How a nanobody's contact residues shape its predicted fit to a DUF1841 family protein

The target in these notes is a DUF1841 family protein from Alphaproteobacteria, and the sequence shown may be only one domain of it. The binder is a nanobody, a single antibody domain that touches its target mainly through three loops, CDR1, CDR2 and CDR3. Every structure and every outcome described here was computed, and nothing was measured in a laboratory.

Target sequence: MQRYDPLEAPDPQEWLALEEQERIAVTKDYHQRARIRLPNATAHAIGHVIVENQIALGDKMPARRTAQRLMEEGLDRHEAIHAIGVVLMGHLHELMKAAKSDGDPNARYFAELERLTAKDWRNLE

Starting nanobody sequence: DVQLQESGGGLVQAGGSLRLSCAASGSNFKIVLMGWWRQAPGKEREFVARIDYQDTTKLADSVKGRFTISIDSAENTLALQMNRLKPEDTAVYYCFAYAVMKYWGQGTQVTVSS

This is the structural model for those sequences.
């Protein structure tokens, strides 16, 4: 991949063929070029890459259709990635808090993505 | 996809020690979180310990001071050192990892006799 731009979906096969460190590096490079200030650029890039990995996996994950739906609702692709990223970070936070699990944690994450709206994102941003 | 294989379970007397291991393989994704959950018969699965990619750890209150979690980065292997074991620690111990999603191992039985 020559240069990553979150506004344009990367080819899934090309994206998945990268090494993970390379995915993180191109994502960090984009945020630097776009002059987006981040408290933890590496942690942000890792979360962003997880979302792109989920999108690239296609029908195995709800992330691709969630991103498409959010864009139909008025977000650009980078905003859609961030909106999914907030849900992902909340999911990871719950896993790290070590509360007893009520069912399948993947299923809860998937259900939350299905409920996510562009309005909810804008109101929380 | 990530595949997780636990080992090191078994039968031990109360007060004894065991070391569980979890080997992760097949990943093309960065593993950002690894840990252990356990399930005793008739109970819900409960958190035991976790470690993230920055080596920040958390343990359940019930095992603090007795269990230690670590990663051997050379072997890409998660370890759980369990000391001063109690019969209440008897459970199937499951390794988990988070990369693109959460993955579970098949579990390893730990039985602590009084």
């Amino acid at each position: 991949m020559q240069r990553y731009d979150p506004l344009e979906a990367p080819d899934p096969q090309e994206w998945l063929a990268l090494e993970e460190q390379e995915r993180i590096a191109v994502t960090k490079d984009y945020h630097q070029r776009a002059r987006i200030r981040l408290p933890n650029a590496t942690a942000h890039a890792i979360g962003h890459v997880i979302v792109e990995n989920q999108i690239a996996l296609g029908d195995k994950m709800p992330a691709r259709r969630t991103a498409q739906r959010l864009m139909e609702e008025g977000l650009d692709r980078h905003e859609a990635i961030h909106a999914i990223g907030v849900v992902l970070m909340g999911h990871l936070h719950e896993l790290m808090k070590a509360a007893k699990s009520d069912g399948d944690p993947n299923a809860r994450y998937f259900a939350e993505l299905e409920r996510l709206t562009a309005k909810d994102w804008r109101n929380l941003e | 996809d990530v595949q997780l294989q636990e080992s090191g379970g078994g039968l031990v007397q109360a007060g004894g020690s065991l070391r569980l291991s979890c080997a992760a393989s097949g990943s093309n994704f960065k593993i950002v979180l690894m840990g252990w959950w356990r399930q005793a018969p008739g109970k819900e699965r409960e958190f035991v310990a976790r470690i993230d990619y920055q080596d920040t750890t958390k343990l359940a209150d019930s095992v603090k001071g007795r269990f230690t979690i670590s990663i051997d980065s050379a072997e890409n292997t998660l370890a759980l050192q369990m000391n001063r074991l109690k019969p209440e620690d008897t459970a199937v111990y499951y390794c988990f990892a988070y990369a693109v999603m959460k993955y579970w191992g098949q579990g390893t039985q730990v039985t602590v006799s009084s």

Residues are numbered sequentially along each chain, not by an antibody numbering scheme. In the starting model the nanobody sat on a mostly helical face of the target, with a target loop at one edge. From CDR1, Phe29 packed against the target's Leu16, Asn53 and Leu57, Lys30 lay along Glu20 and Ile46, Val32 met Ile50, and Leu33 rested on Leu95 and Met96. From CDR2, Arg50 reached Met96 and Tyr53 reached Ile46. From CDR3, Tyr98 lay among Leu88, His91, Leu92 and Leu95, Val100 covered Asn53, Gln54 and Leu57, Met101 touched Met61, and Lys102 packed on Leu95 and Pro105. Each mutant below was made from the best design up to that point, which is called the parent.

The first mutant carried two substitutions, tyrosine 53 to phenylalanine in CDR2 and alanine 99 to tyrosine in CDR3. It was a poorer predicted binder than the parent, which was kept. In the parent, Tyr53 packed on the target's Ile46, while Ala99 only grazed Ile50. The mutant could not be placed reliably on the target, so its new contacts cannot be read. One possible reason is that the much larger side chain at 99 did not fit where alanine had, but the pair was not separated.

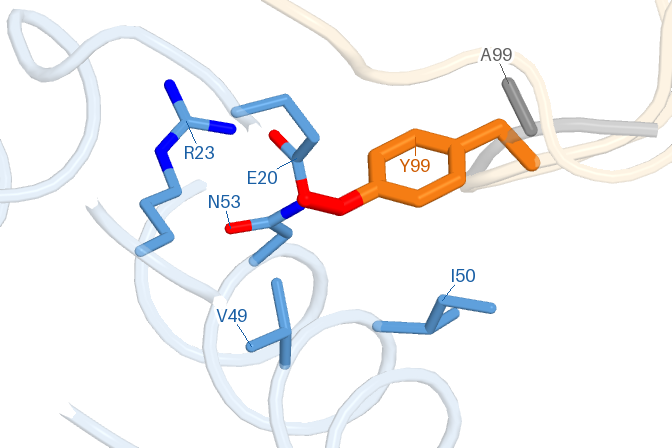
Close-up of alanine 99 to tyrosine near the target's Arg23, Ile50 and Asn53, with the old side chain in gray, the new one in orange and the target's residues in blue. These views use one predicted model apiece and draw its polar contacts as dashes; only those that persist from model to model count as bonds in the text.

The next mutant had a single substitution in CDR1, phenylalanine 29 to isoleucine. It was disfavored by the calculation, and the parent stayed in place. Phe29 had packed on the target's Leu16, Asn53 and Leu57. Isoleucine is also hydrophobic but has no aromatic ring, and the loss of that broad, flat surface probably mattered. No trustworthy pose came out for the mutant, so this remains an inference.

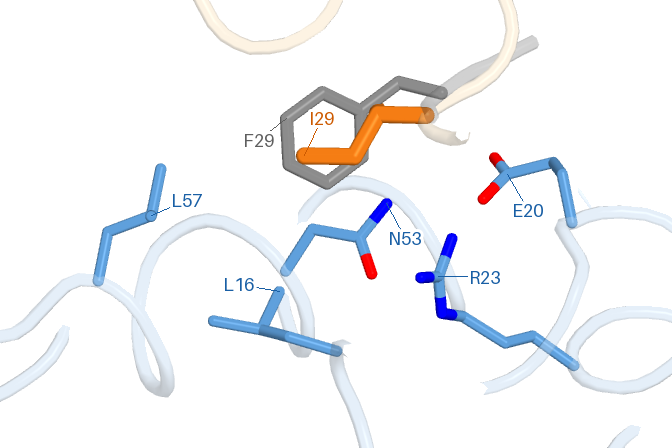
Close-up of phenylalanine 29 to isoleucine, with the target's Leu16, Asn53 and Leu57 among the residues drawn.

The same position was then given a different substitution, phenylalanine 29 to serine. This too was predicted to impair binding, and the parent was unchanged. Serine is small and polar, so it could hardly replace the ring against Leu16 and Leu57. Again the model did not settle on a dependable arrangement.

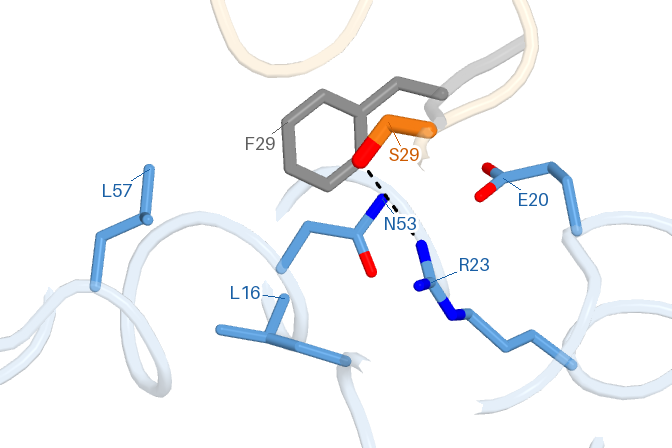
Close-up of phenylalanine 29 to serine, with the target's Leu16, Asn53 and Leu57 among the residues drawn.

Attention moved to the end of CDR3 with the substitution lysine 102 to arginine. The calculation put this mutant about level with the parent, and it was not carried forward. Lys102 had packed on the target's Leu95 and Pro105, and its backbone hydrogen-bonded to Asn106. Arg102 kept the backbone bond and the contact with Pro105, gained a salt bridge to the target's Asp104, and lost its packing on Leu95. The gain and the loss may have roughly cancelled.

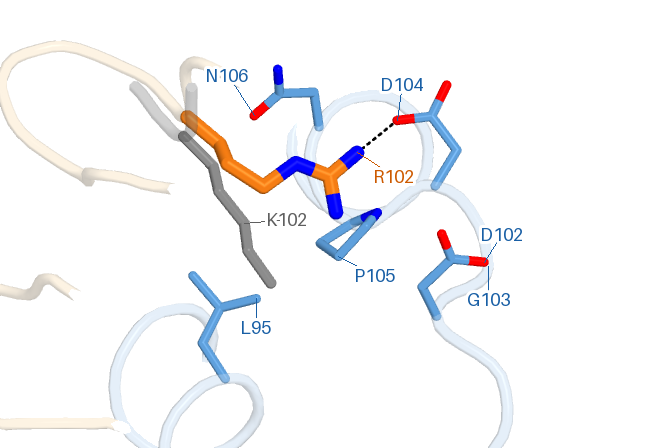
Close-up of lysine 102 to arginine, with the target's Leu95, Asp104, Pro105 and Asn106 among the residues drawn.

The following mutant combined tyrosine 53 to arginine in CDR2 with tyrosine 98 to phenylalanine in CDR3. It was predicted to bind about as well as the parent, which was retained. Arg53 made no lasting contact with the target, so the packing of Tyr53 on Ile46 was gone. Phe98 still packed on Leu88, Leu92 and Leu95 but no longer on His91. Lys30 also lost its contact with Ile46, and Leu33 its contact with Met96. Phenylalanine keeps tyrosine's ring and drops only the hydroxyl, which may be why position 98 held most of its contacts.

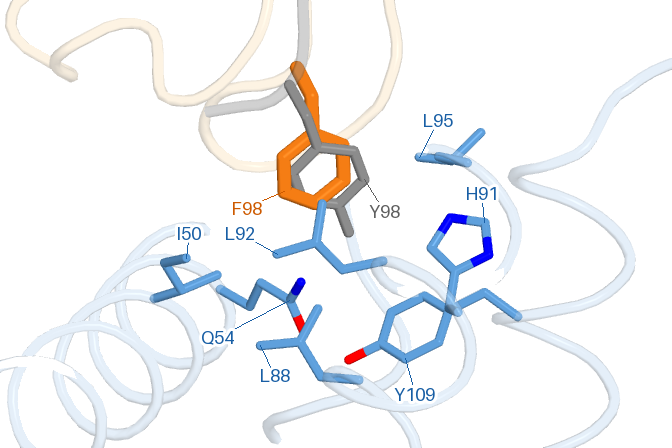
Close-up of tyrosine 98 to phenylalanine, with the target's Leu88, His91, Leu92 and Leu95 among the residues drawn.

Next came one substitution in CDR1, leucine 33 to arginine. The mutant was a poorer predicted binder, and the parent held. Leu33 had rested on the target's Leu95 and Met96. Arginine brought a positive charge to that hydrophobic spot, a likely cost, although the mutant's own pose was too uncertain to show it.

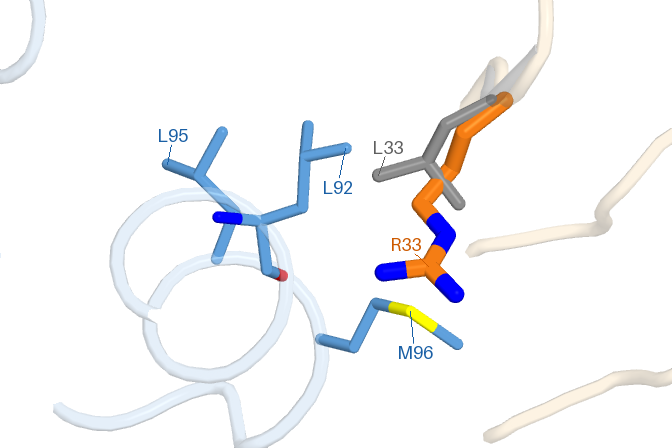
Close-up of leucine 33 to arginine, laid onto the earlier design's pose, with the target's Leu92, Leu95 and Met96.

Another double mutant paired arginine 50 to methionine in CDR2 with alanine 99 to lysine in CDR3. It was disfavored by the calculation, so neither substitution was kept. Arg50 had packed on the target's Met96, and its side chain had hydrogen-bonded to that residue's backbone. Methionine could not make the same bond through its side chain, while Lys99 placed a charge where alanine had brushed Ile50. Either change could have hurt, and with no reliable pose the two cannot be told apart.

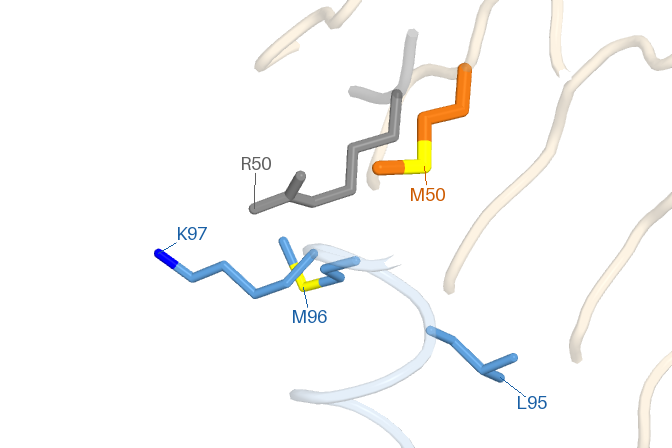
Close-up of arginine 50 to methionine, with the target's Leu95, Met96 and Lys97.

Position 102 was visited again, this time with lysine 102 to leucine. The mutant was a far better predicted binder and became the new parent, so Leu102 was carried forward. The listed contacts of residue 102 did not change: packing on Leu95 and Pro105, and a backbone hydrogen bond to Asn106. Elsewhere, Arg50 lost its hydrogen bond to the backbone of Met96. The contacts therefore do not explain so large a gain. A plausible reason is that an uncharged, hydrophobic side chain suits Leu95 and Pro105 better than a charged one.

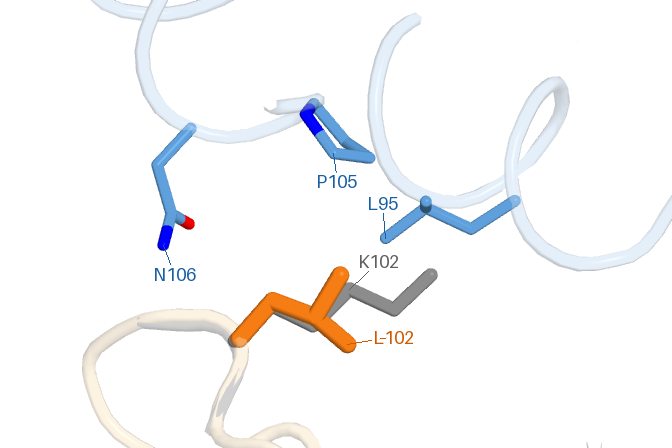
Close-up of lysine 102 to leucine, with the target's Leu95, Pro105 and Asn106.

From this new parent, a mutant was made with tyrosine 98 to leucine and leucine 102 to arginine, both in CDR3. It was predicted to impair binding severely, and the parent stayed. The first substitution removed the ring that lay among Leu88, His91, Leu92 and Leu95, and the second put a charge back beside Leu95 and Pro105. Both could plausibly cost binding, but the mutant had no reliable pose and the shares are unknown.

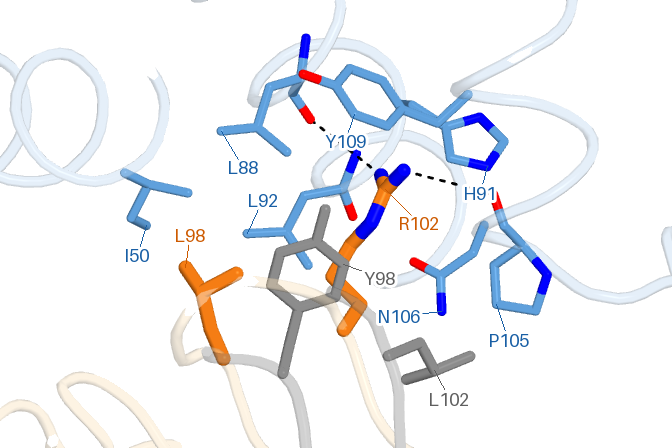
Close-up of tyrosine 98 to leucine and leucine 102 to arginine, with the target's Leu88, His91, Leu92 and Pro105 among the residues drawn.

The next pair was leucine 33 to tryptophan in CDR1 and tyrosine 98 to arginine in CDR3. The calculation disfavored it, and the parent was kept. Trp33 packed on the target's Leu92 instead of Met96, while Arg98 did no more than skim Ile50, Leu88 and His91. A charged side chain is a poor match for so hydrophobic a patch, which may account for much of the loss, though the substitutions were not tested apart.

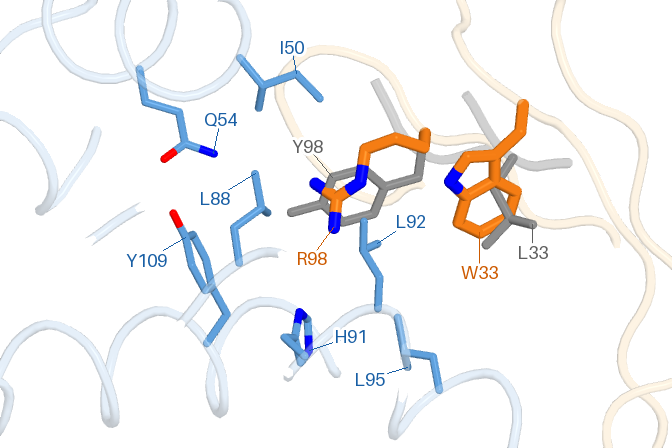
Close-up of leucine 33 to tryptophan and tyrosine 98 to arginine, with the target's Leu88, His91, Leu92 and Leu95 among the residues drawn.

A subtler substitution followed, leucine 102 to isoleucine. Predicted binding was essentially unchanged, and leucine remained. Ile102 kept the packing on Leu95 and Pro105 and the backbone bond to Asn106. Small shifts appeared elsewhere: Asn28 and Phe29 gained contacts with Arg23, Trp37 gained one with Ala98, and Val100 lost its packing on Gln54. The two side chains are equal in size and both hydrophobic, which fits the even result.

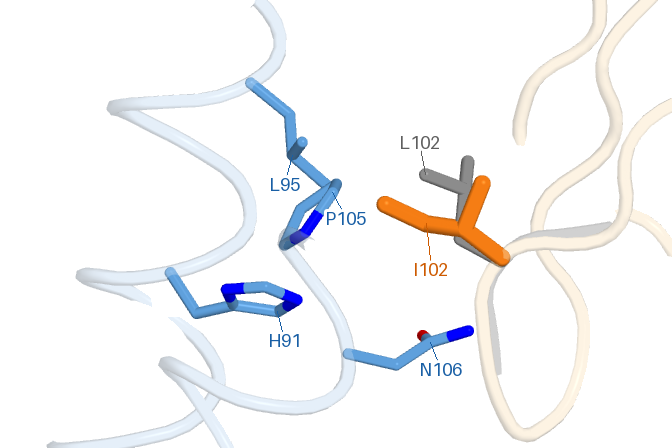
Close-up of leucine 102 to isoleucine, with the target's His91, Leu95, Pro105 and Asn106.

In CDR1, the substitution lysine 30 to tyrosine was tried. It too came out about level with the parent and was not adopted. Tyr30 kept the backbone hydrogen bond to Glu20 and the packing on Glu20 and Ile46, and added packing on Ile24. The extra contact may have made up for losing lysine's positive charge near Glu20.

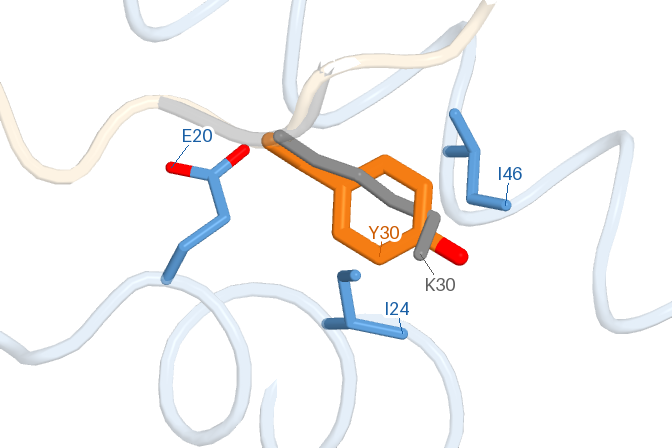
Close-up of lysine 30 to tyrosine, with the target's Glu20, Ile24 and Ile46.

Then came lysine 58 to leucine in CDR2 together with tyrosine 98 to phenylalanine in CDR3. This mutant was a better predicted binder and became the parent, carrying both substitutions forward with Leu102. Residue 58 touched the target only lightly before and after, near Met96. Phe98 packed on Ile50, Leu88, His91 and Leu92, having exchanged Leu95 for Ile50, and Phe29 gained packing on Arg23. Losing the hydroxyl may suit this hydrophobic patch, but the gain belongs to the pair, since neither substitution was tested alone.

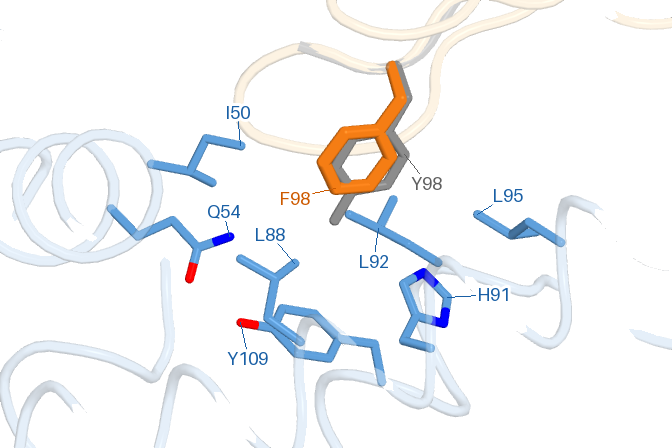
Close-up of tyrosine 98 to phenylalanine, with the target's Ile50, Leu88, His91 and Leu92 among the residues drawn.

A single CDR3 substitution came next, valine 100 to threonine. The calculation saw no real difference, and valine stayed. Thr100 kept its backbone hydrogen bond to Gln54 and its packing on Leu57, but lost packing on Asn53 and Gln54. Meanwhile Lys30 regained a backbone bond to Glu20 and packing on Ile46. Valine and threonine are similar in size, which may explain why so little changed.

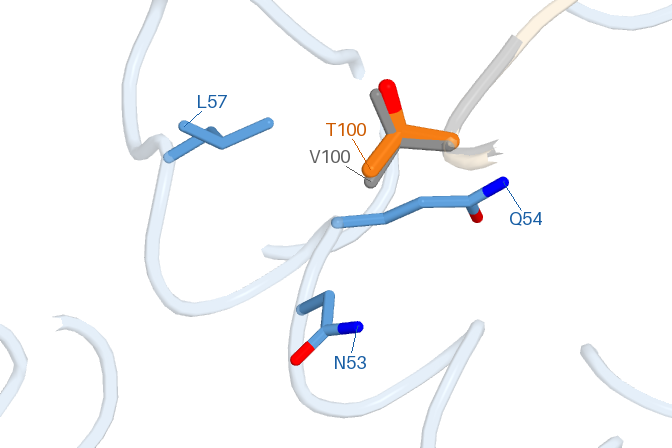
Close-up of valine 100 to threonine, with the target's Asn53, Gln54 and Leu57.

The next mutant joined leucine 33 to glycine in CDR1 with arginine 50 to serine in CDR2. It was a poorer predicted binder, and the parent remained. Both residues had packed on the target's Met96, and both replacements were left with only slight contact there. Phe29 also lost its packing on Arg23. Two smaller side chains probably left Met96 poorly covered, though the share of each is unknown.

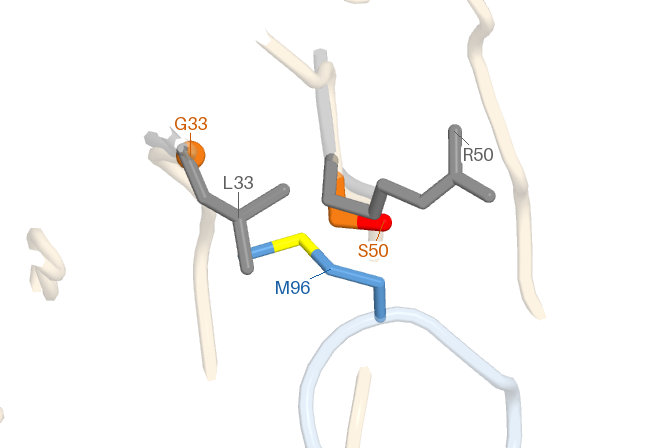
Close-up of leucine 33 to glycine and arginine 50 to serine, with the target's Met96.

Leucine 33 to methionine in CDR1 was then combined with methionine 101 to threonine in CDR3. This was predicted to impair binding, and neither substitution was kept. Met33 made only faint contact with Leu92 and Met96. Thr101 held on to Met61 and hydrogen-bonded to Asn106 but lost Phe110, and Arg45 lost its bond to the backbone of Gly103. Threonine's smaller side chain may explain the lost contact with Phe110, but the pair leaves the main cause open.

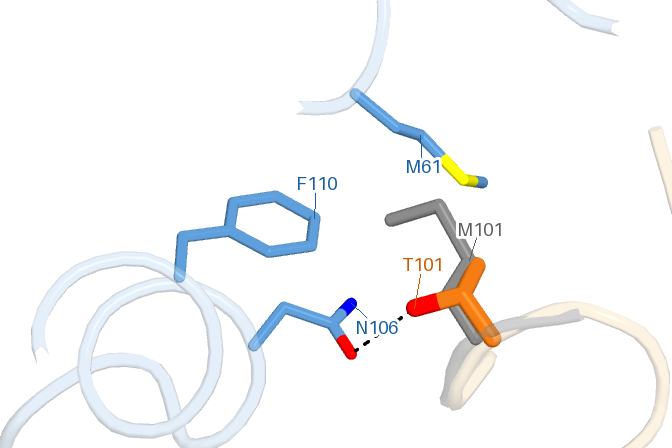
Close-up of methionine 101 to threonine, with the target's Met61, Asn106 and Phe110.

Position 98 was tested by itself with phenylalanine 98 to serine. The mutant was a far poorer predicted binder, and the parent held. Phe98 had packed on Ile50, Leu88, His91 and Leu92, whereas Ser98 had only a weak touch on Leu92. New contacts by Lys30 and Trp37 did not compensate. Here the large loss can be assigned to one substitution, most likely because a small polar side chain cannot fill the place of an aromatic ring.

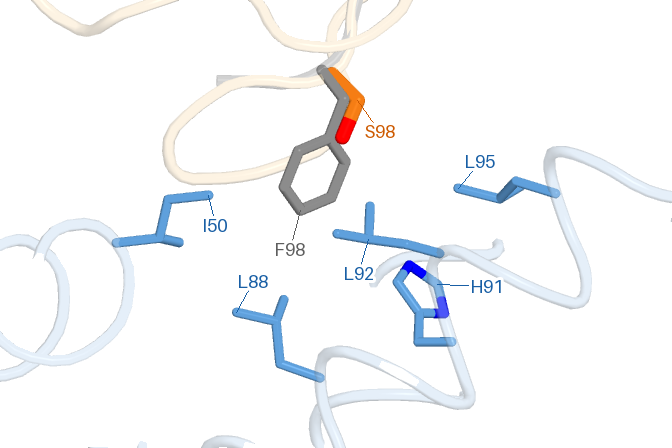
Close-up of phenylalanine 98 to serine, with the target's Ile50, Leu88, His91 and Leu92 among the residues drawn.

Another double mutant brought phenylalanine 29 to asparagine in CDR1 and tyrosine 53 to valine in CDR2. It was strongly disfavored by the calculation, and the parent was retained. Asn29 hydrogen-bonded to Arg23 but gave up the packing on Leu16, Asn53 and Leu57, while Val53 scarcely met Ile46. Asn28 gained a bond to the backbone of Leu16. The new polar contacts apparently did not repay the lost hydrophobic ones, though the blame cannot be divided with certainty.

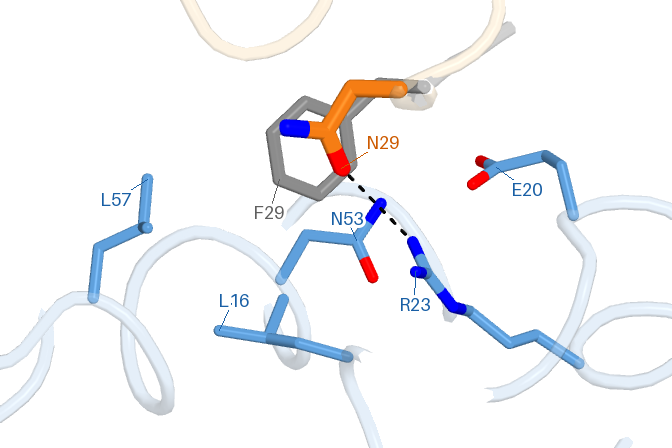
Close-up of phenylalanine 29 to asparagine, with the target's Leu16, Arg23, Asn53 and Leu57 among the residues drawn.

The substitution methionine 101 to tyrosine was made alone in CDR3. It gave a poorer predicted binder, and methionine was kept. Tyr101 still packed on Met61 and Asn106 but lost Phe110. The bulkier, more rigid side chain may have fitted this corner less well.

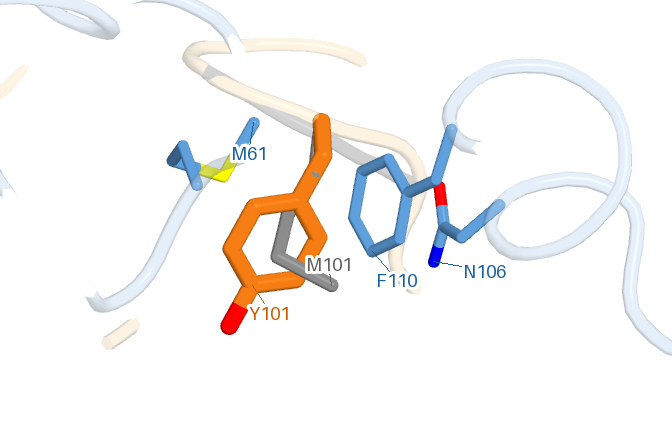
Close-up of methionine 101 to tyrosine, with the target's Met61, Asn106 and Phe110.

That was the end of the series, and the parent at this point was the best design overall. It differs from the start by leucine 58, phenylalanine 98 and leucine 102, and is a far better predicted binder than the starting nanobody.

Final nanobody sequence: DVQLQESGGGLVQAGGSLRLSCAASGSNFKIVLMGWWRQAPGKEREFVARIDYQDTTLLADSVKGRFTISIDSAENTLALQMNRLKPEDTAVYYCFAFAVMLYWGQGTQVTVSS

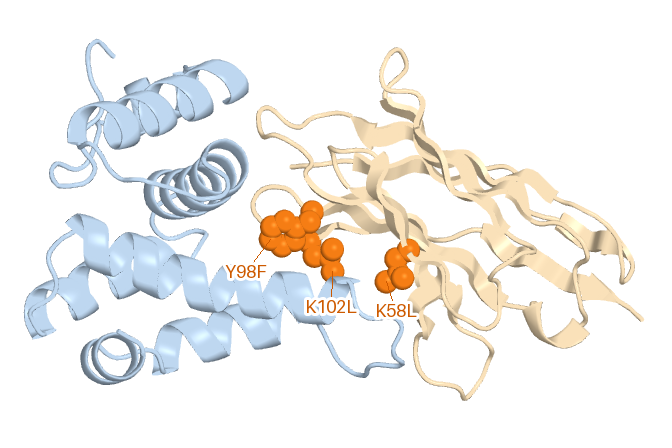
The whole final complex, with the target in pale blue, the nanobody in pale orange and the side chains that differ from the start as orange spheres.

What does this target want from a binder? The predictions favor hydrophobic side chains of the right shape over its helical face. Position 29 should be phenylalanine, set against Leu16, Asn53 and Leu57: isoleucine and serine each did worse alone, and asparagine did much worse in a pair. Position 98 needs an aromatic ring among Ile50, Leu88, His91 and Leu92. Serine there was very costly by itself, leucine and arginine appeared only in losing pairs, and phenylalanine was at least tolerated in place of tyrosine. Position 102 favors an uncharged aliphatic side chain beside Leu95 and Pro105. Leucine was far better than lysine and isoleucine matched leucine, while arginine was no better than lysine despite its salt bridge.

Leucine is the safest choice at 33, near Met96. Arginine failed there alone, and tryptophan, glycine and methionine failed in company. Methionine is favored at 101, where tyrosine did worse alone and threonine did worse in a pair. Positions 30 and 100 are more forgiving, since tyrosine matched lysine at the first and threonine matched valine at the second. The roles of 50, 53, 58 and 99 remain unsettled, because they were changed only alongside other residues. Above all, the predictions advise against placing charged or small polar side chains where the target offers a hydrophobic surface, and against counting on a new polar contact to repay lost packing.